The target is a ribbon-helix-helix protein of the CopG domain-containing type, from Candidatus Bathyarchaeota archaeon RBG_13_52_12.

Target sequence: MPRDKTVTRTFSMRKDLVEALEKEARSRGISTSALMNQTIERIVRQVWPSEKTGVIVIGHYVIKDLLDHMSPEDLRKIAALSAQRHKARASILYGTEQRLESVLEMMDKVTGPYFGWFTFTHSDKGRDHRILLYHSMGIGWSIWLEAYFVSFFMEMLEIPVKSSYTESNVVLEFRA

Starting minibinder: MRWRRSSRRSNRRRARLARRLRRLLRRYDSDDGGSPVSADDLRRLARIARERFSPAEIAAFIFI

The two are predicted to dock like this:
């Protein structure tokens, strides 16, 4: 990172917020300054633009209860339709075809941490890829996520995905 | 120095752009193929958005 882009400013902050920030930085093994930079970058790049998009904050158990009253057939149908819509938006908004790296970045930086869909883990060995999606929203969410990403990877990348799920995770496996 | 004015102008443009994108995408999603929102209008706005937002910020508009 270029050093000519760093400036120092002093701010008054609530003591409890500073203490929480320092504790989290120690937990991650980074400086408080590094954590602050990471946090502000997320706010500037993701949170502020998304506040104009109508995103809501809703409790996990409210979502789980709603999903528990939907059939797997309906969940899969809605997931596939959502994937098609999101691919169409991506084509327009980016203006170019997306590559695997771009899709992985979207999952890692946006749908996981910002939208809270899951905790994202990805590993690869050669051409073999494995993605783990962890969540606490119940079997219905796993069914939706599986159907969504199988469709999304096919729509965005033409990559067939082998998948499985449990109540709390989805595994996606593919070659690329 | 004019950095303060430039920052505020950039922030206002980004906020207006985000609101326009949300409205346009909502109208686009509601149409069955005969939309009054033309693909050309969406492409013009998308080009502007790519100049103002990072790829990750654009992804947020995809997933709402």
């Amino acid at each position: 990172m270029p050093r000519d882009k760093t400036v120092t400013r002093t701010f008054s902050m609530r003591k409890d917020l500073v203490e929480a920030l320092e504790k989290e930085a120690r937990s991650r093994g980074i400086s408080t300054s590094a954590l602050m930079n990471q946090t502000i970058e997320r706010i500037v790049r993701q949170v502020w633009p998304s506040e104009k998009t109508g995103v809501i904050v809703i409790g996990h158990y409210v979502i789980k209860d709603l999903l528990d009253h939907m059939s797997p057939e309906d969940l899969r149908k809605i997931a596939a339709l959502s994937a098609q819509r999101h691919k169409a938006r991506a084509s327009i908004l980016y203006g170019t075809e997306q590559r695997l790296e771009s899709v992985l970045e979207m999952m890692d930086k946006v749908t996981g941490p910002y939208f809270g869909w899951f905790t994202f883990t990805h590993s690869d060995k050669g051409r073999d890829h494995r993605i783990l999606l962890y969540h606490s929203m119940g079997i219905g969410w796993s069914i939706w996520l599986e159907a969504y990403f199988v469709s999304f990877f096919m729509e965005m990348l033409e990559i067939p995905v082998k998948s499985s799920y449990t109540e709390s995770n989805v595994v996606l496996e593919f070659r690329a | 120095m004019r950095w303060r004015r430039s920052s505020r102008r950039s922030n206002r443009r980004r906020a207006r752009l985000a609101r326009r994108l949300r409205r346009l995408l909502r109208r686009y999603d509601s149409d069955d193929g005969g939309s009054p929102v033309s693909a050309d209008d969406l492409r013009r706005l998308a080009r502007i958005a790519r100049e103002r937002f990072s790829p990750a910020e654009i992804a947020a508009f995809i997933f709402i």

All structures and binding outcomes here are computed predictions, and none has been measured.

In trial 1, what do R14F in the binder's first helix and E57F in its third do?

Prediction: The variant is a poorer predicted binder than the starting design. Arg14 only grazes the target's Pro49, and Phe14 finds no lasting partner. Glu57 lies against the target's Arg45 and Pro49, whereas Phe57 meets Pro49 and Thr53. Giving up an acid near an arginine may cost more than the ring adds. The start remains the working design.

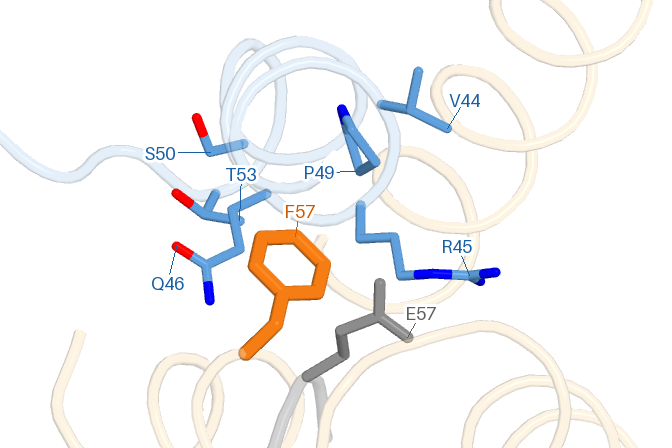
E57F near the target's Arg45, Pro49 and Thr53, with the old side chain gray, the new one orange and target residues blue. In every panel, a dashed line is a polar contact in that particular model; the description keeps to bonds found in a majority of the models.

Trial 2 pairs A56E with F61L, both in the third helix. How does it fare?

Prediction: Predicted binding is reduced. Ala56 brushes the target's Gln46 and Val110, and Phe61 rests on its Thr53. Leucine may fill the ring's place poorly, but the variant cannot be placed reliably and either swap could be responsible.

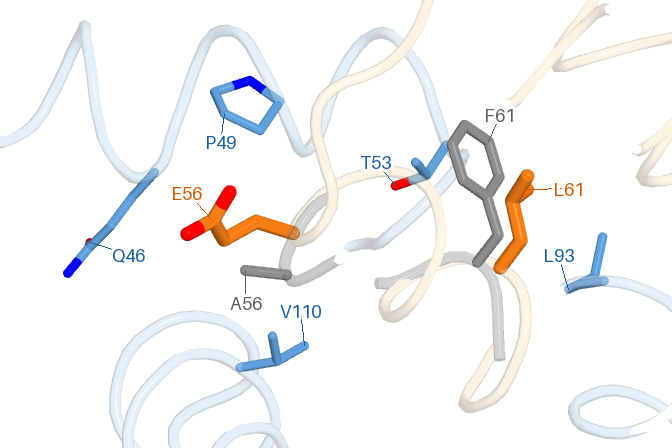
F61L and A56E, with the target's Gln46, Thr53 and Val110.

What happens in trial 3, with L21N in the first helix and I58L in the third?

Prediction: The pair is strongly disfavored by the calculation, and no dependable binding mode emerges. Leu21 and Ile58 both cover the target's Leu93, with Ile58 also reaching Tyr94. Polar asparagine probably suits this greasy patch badly, and leucine branches differently from isoleucine.

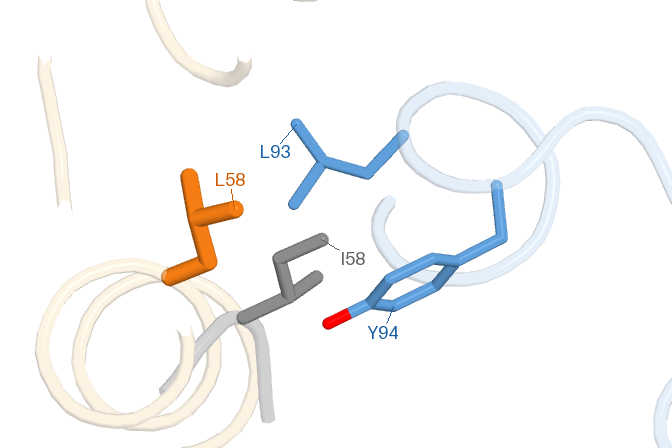
I58L beside the target's Leu93 and Tyr94.

Trial 4 shortens side chains with A46G in the second helix and I58V. What follows?

Prediction: This design is predicted to bind worse. Ala46 nestles against the target's Ile92 and Leu93, which Gly46 hardly reaches. Val58 keeps the contacts with Leu93 and Tyr94, but with less bulk. Thinner hydrophobic cover is a plausible cause, and glycine also tends to loosen helices.

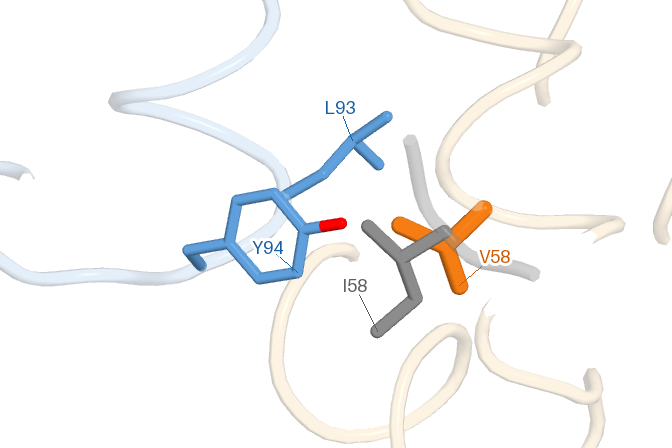
I58V against the target's Leu93 and Tyr94.

How does the third helix respond to E57R, I58Q and A60K in trial 5?

Prediction: Predicted binding is greatly reduced, and the binder's position becomes uncertain. The swaps reverse a charge near the target's Arg45, make a side chain polar at its Leu93 and Tyr94, and replace the small Ala60 on its Phe115. Their effects cannot be separated.

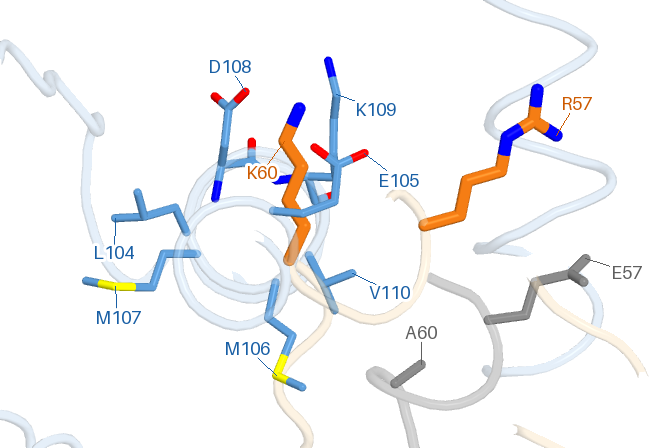
A60K and E57R, with the variant laid onto the earlier design's pose, near the target's Glu105, Met106, Lys109 and Val110.

What comes of R22N in the first helix, together with E57S, in trial 6?

Prediction: These swaps are predicted to impair binding. Arg22 hydrogen-bonds to the backbone of the target's Lys52 and leans on Thr53, while Glu57 reaches Arg45 and Pro49. The shorter replacements may not span those gaps, though the model is too uncertain to show it.

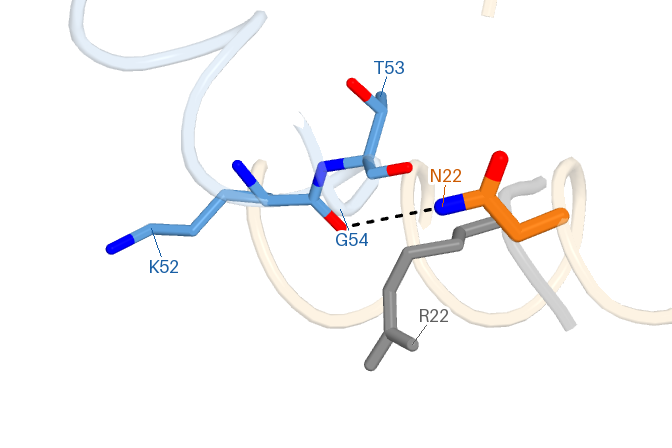
R22N near the target's Lys52, Thr53 and Gly54.

Trial 7 introduces R22W and F61Y. What is their effect?

Prediction: The calculation disfavors the variant. Trp22 preserves the arginine's contacts with the target's Lys52 backbone and Thr53. Tyr61, however, leaves Thr53 and only skims Arg89 and Leu93. Nearby, the binder's Ile62 loses its backbone hydrogen bond to the target's His86, so the added hydroxyl may unsettle the end of the helix.

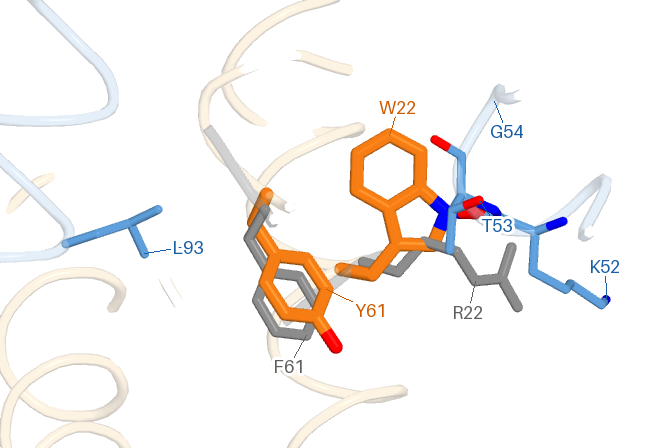
R22W and F61Y, with the old binder laid onto the new pose, near the target's Lys52, Thr53 and Leu93.

Where do L21M and the third-helix swap I62S lead in trial 8?

Prediction: The result is a much poorer predicted binder, with no trustworthy pose. Ile62 sits among the target's His86, Arg89, Ala90 and Tyr94, where small, polar serine would probably leave a gap. Methionine remains hydrophobic, but its fit in place of Leu21 on the target's Leu93 is unknown.

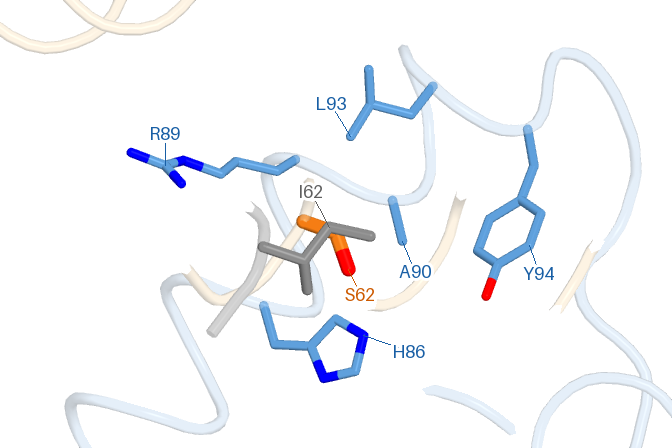
I62S among the target's His86, Arg89, Ala90 and Tyr94.

What about I62V in trial 9, along with I64V at the binder's tip?

Prediction: Predicted binding is improved, and this becomes the working design. Val62 still touches the target's His86 and Ala90 and bonds through its backbone to Arg89, though it gives up Tyr94 and the hydrogen bond to His86. Val64 keeps Thr53, Phe115 and its own backbone bond to Arg89, and adds Val55. Smaller hydrophobic side chains may seat more easily here, but neither swap can be credited alone.

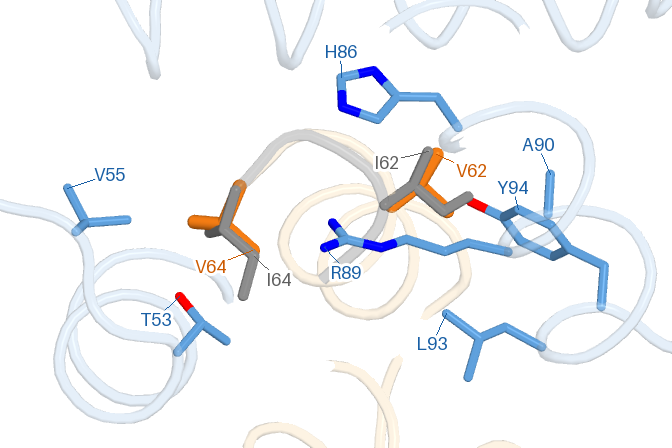
I62V and I64V, with the target's Thr53, Val55, His86, Arg89 and Ala90.

Trial 10 combines A56E with A60R in the third helix. How do they compare?

Prediction: Together they make a better predicted binder, and both are carried forward. Ala56 scarcely meets the target's Val110, but Glu56 reaches Lys109, an opposite charge. Position 60 trades alanine's contact with the target's Phe115 for arginine's with Tyr114, a ring that suits its long, flat-tipped side chain. Since A56E is also in trial 2, suspicion there shifts toward F61L, although the background differs.

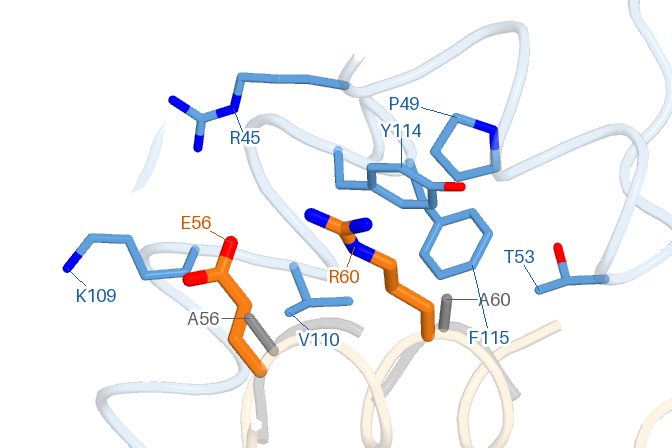
A60R and A56E, with the target's Lys109, Val110, Tyr114 and Phe115.

In trial 11, what results from D29I in the first helix and F63H in the third?

Prediction: The variant is predicted to bind far worse, and its placement is unresolved. Asp29 touches the target's Arg85 and forms a salt bridge with Arg89, which isoleucine cannot do. Phe63 fills a largely hydrophobic pocket made by the target's His86, Met106, Thr111, Phe115, Trp117, Tyr148 and Phe152. Histidine is likely too polar for it.

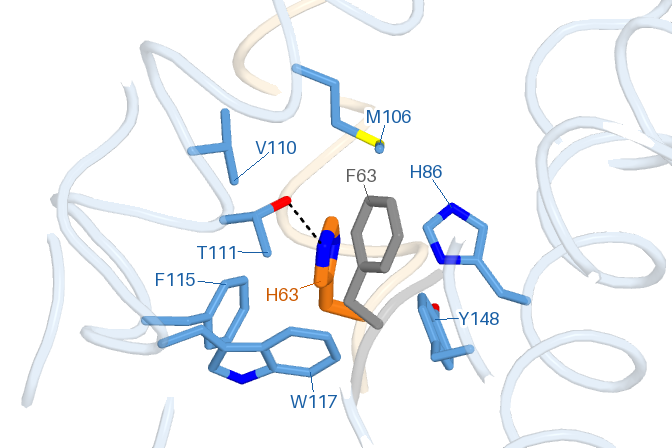
F63H among the target's His86, Met106, Phe115, Trp117 and Tyr148.

And if trial 12 uses F63L, with A18S in the first helix?

Prediction: The calculation strongly disfavors it. Ser18 sits closer to the target's Lys52 than alanine does. Leu63 keeps part of the pocket but misses the target's Trp117, Tyr148 and Phe152, and the binder's Val62 and Val64 lose their backbone bonds to the target's Arg89. This suggests that the pocket needs phenylalanine's size and shape as well as its hydrophobicity.

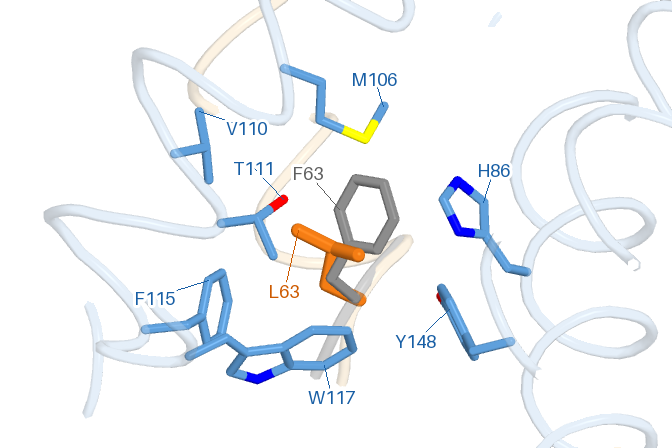
F63L among the target's Met106, Phe115, Trp117 and Tyr148.

What do R60E and V64I do to the working design in trial 13?

Prediction: Predicted binding is sharply reduced, with no reliable complex to inspect. Glutamate reverses the charge of Arg60, which lies on the target's Tyr114. Isoleucine restores the starting bulk where Val64 meets the target's Thr53, Gly54 and Val55. Either change may contribute.

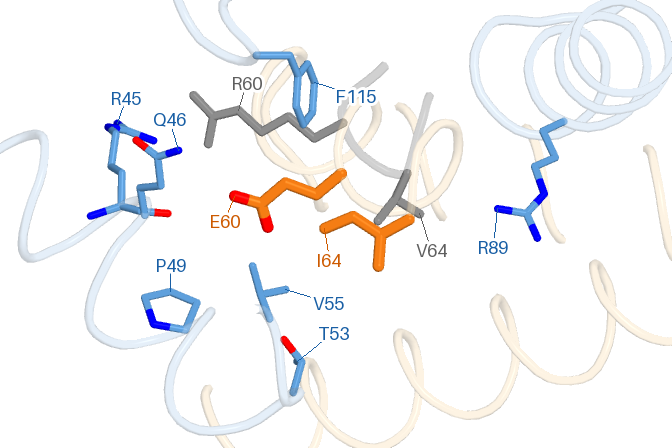
V64I and R60E, with the target's Arg45, Thr53, Val55 and Phe115.

Trial 14 brings in L21F, R60L and F61W. How is that received?

Prediction: The trio is predicted to impair binding severely, and the docking is uncertain. Leu21 fits against the target's Leu93, while Phe61 now both touches Thr53 and bonds through its backbone to Arg89. Larger rings may crowd these sites, and leucine may not replace Arg60 on the target's Tyr114.

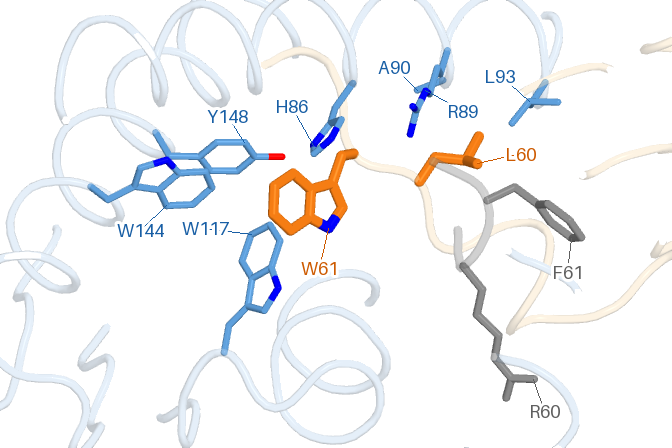
F61W and R60L, with the variant laid onto the earlier design's pose, near the target's His86, Arg89, Leu93 and Trp117.

What is the outcome of F61T and F63N in trial 15?

Prediction: This is a far poorer predicted binder, which settles into no convincing pose. Small polar groups replace the rings on the target's Thr53 and in its Met106 and Phe115 pocket. Lost hydrophobic packing is the likely explanation.

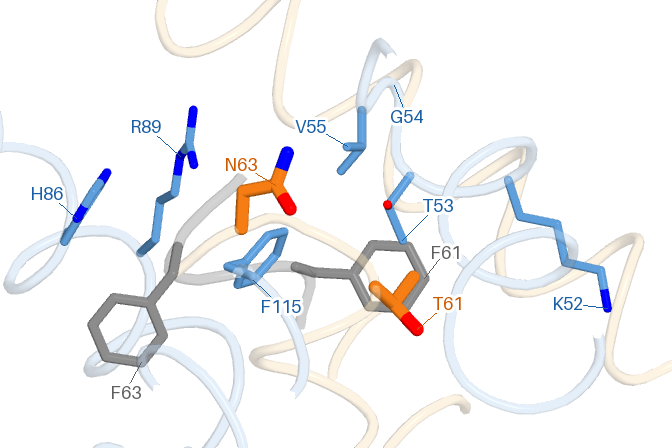
F63N and F61T, with the variant laid onto the earlier design's pose, near the target's Thr53, His86, Arg89 and Phe115.

How do R50P in the second helix and E56D fare in trial 16?

Prediction: They are heavily disfavored by the calculation, and the arrangement of the complex is unclear. Arg50 hydrogen-bonds to the backbone of the target's Ile92 and Leu93 and rests on Tyr94. Proline cannot donate those bonds and may kink the helix. Aspartate keeps the charge of Glu56 but may fall short of the target's Lys109.

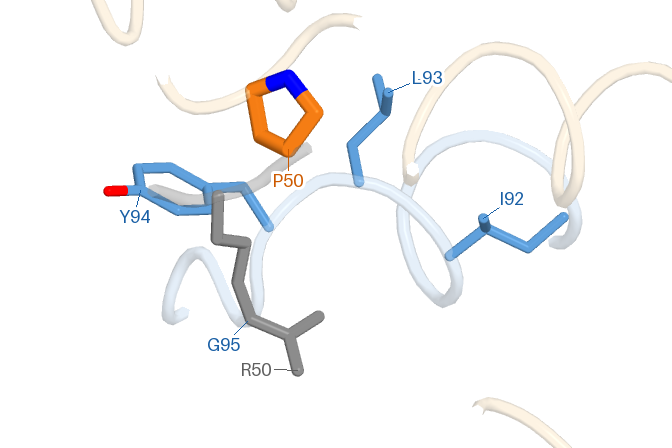
R50P beside the target's Ile92, Leu93 and Tyr94.

Trial 17 changes both ends of the binder and its first helix, with M1Y, D29E and V64H. What happens?

Prediction: The swaps are predicted to improve binding, and all enter the working design. Position 1 has no stable target contact before or after. Glu29 retains the contact with the target's Arg85 and the salt bridge to Arg89, and now also lies along Arg89. His64 keeps the backbone bond to Arg89 and moves from the target's Thr53, Gly54 and Val55 to Phe115. The longer acid or the new ring contact could explain the gain, despite the loss of the binder's Phe61 backbone bond to the target's Arg89.

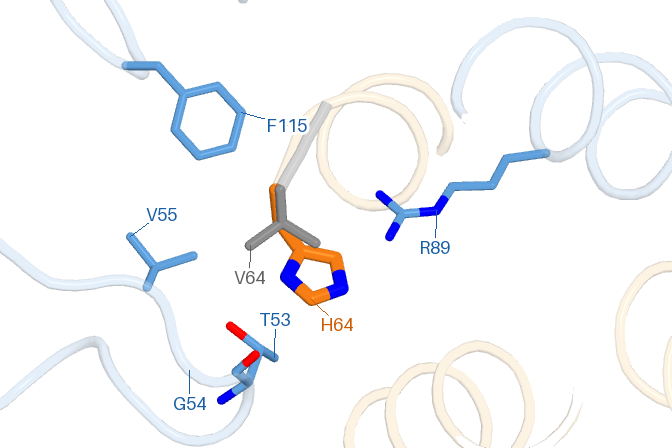
V64H with the target's Thr53, Val55, Arg89 and Phe115.

In trial 18, what do R19E and L25F do in the first helix?

Prediction: The variant is predicted to bind worse and is set aside. Position 19 stays clear of the target. Leu25 only brushes the target's Arg89 and Leu93, whereas Phe25 presses on both and on Ile92. Meanwhile the binder's Leu21 loses the target's Leu93, Glu29 no longer lies along Arg89, and Arg50 loses its bond to Ile92. The ring appears to gain contacts at its neighbors' expense.

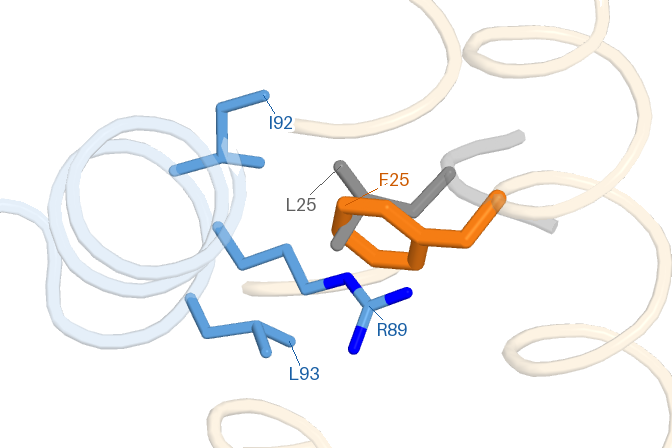
L25F against the target's Arg89, Ile92 and Leu93.

The best design overall comes from trial 17 and is predicted to bind far better than the start, with a confidently modelled interface. It carries M1Y, D29E, A56E, A60R, I62V and I64H.

Final sequence: YRWRRSSRRSNRRRARLARRLRRLLRRYESDDGGSPVSADDLRRLARIARERFSPEEIARFVFH

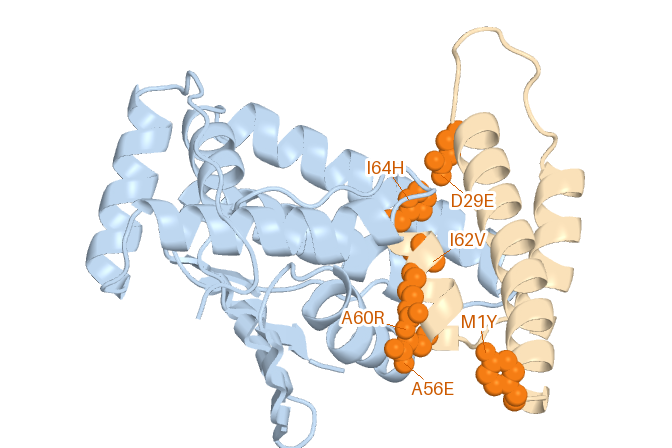
The whole final complex, with the target pale blue, the binder pale orange and side chains that differ from the start as orange spheres.

What does this target want from a binder?

The predictions favor Phe63 in the pocket around the target's Met106, Phe115 and Phe152, supported by a compact hydrophobic Val62 and by backbone bonds from positions 62 and 64 to the target's Arg89. They favor covering the target's Ile92, Leu93 and Tyr94 with the closely fitting Leu21, Leu42, Ala46 and Ile58, while Arg50 bonds to the backbone there.

Around that core, the preferred design places Glu29 by the target's Arg85 and Arg89, Glu56 by Lys109, Arg60 on Tyr114, Arg22 on Thr53 and His64 on Phe115. Every variant replacing the binder's Leu21, Glu57, Ile58, Phe61 or Phe63 is disfavored. The predictions also argue against polar side chains at the hydrophobic sites, glycine or proline at the second helix's contact points, and added bulk at position 25. Because the swaps always come in groups, these preferences for single positions remain inferences.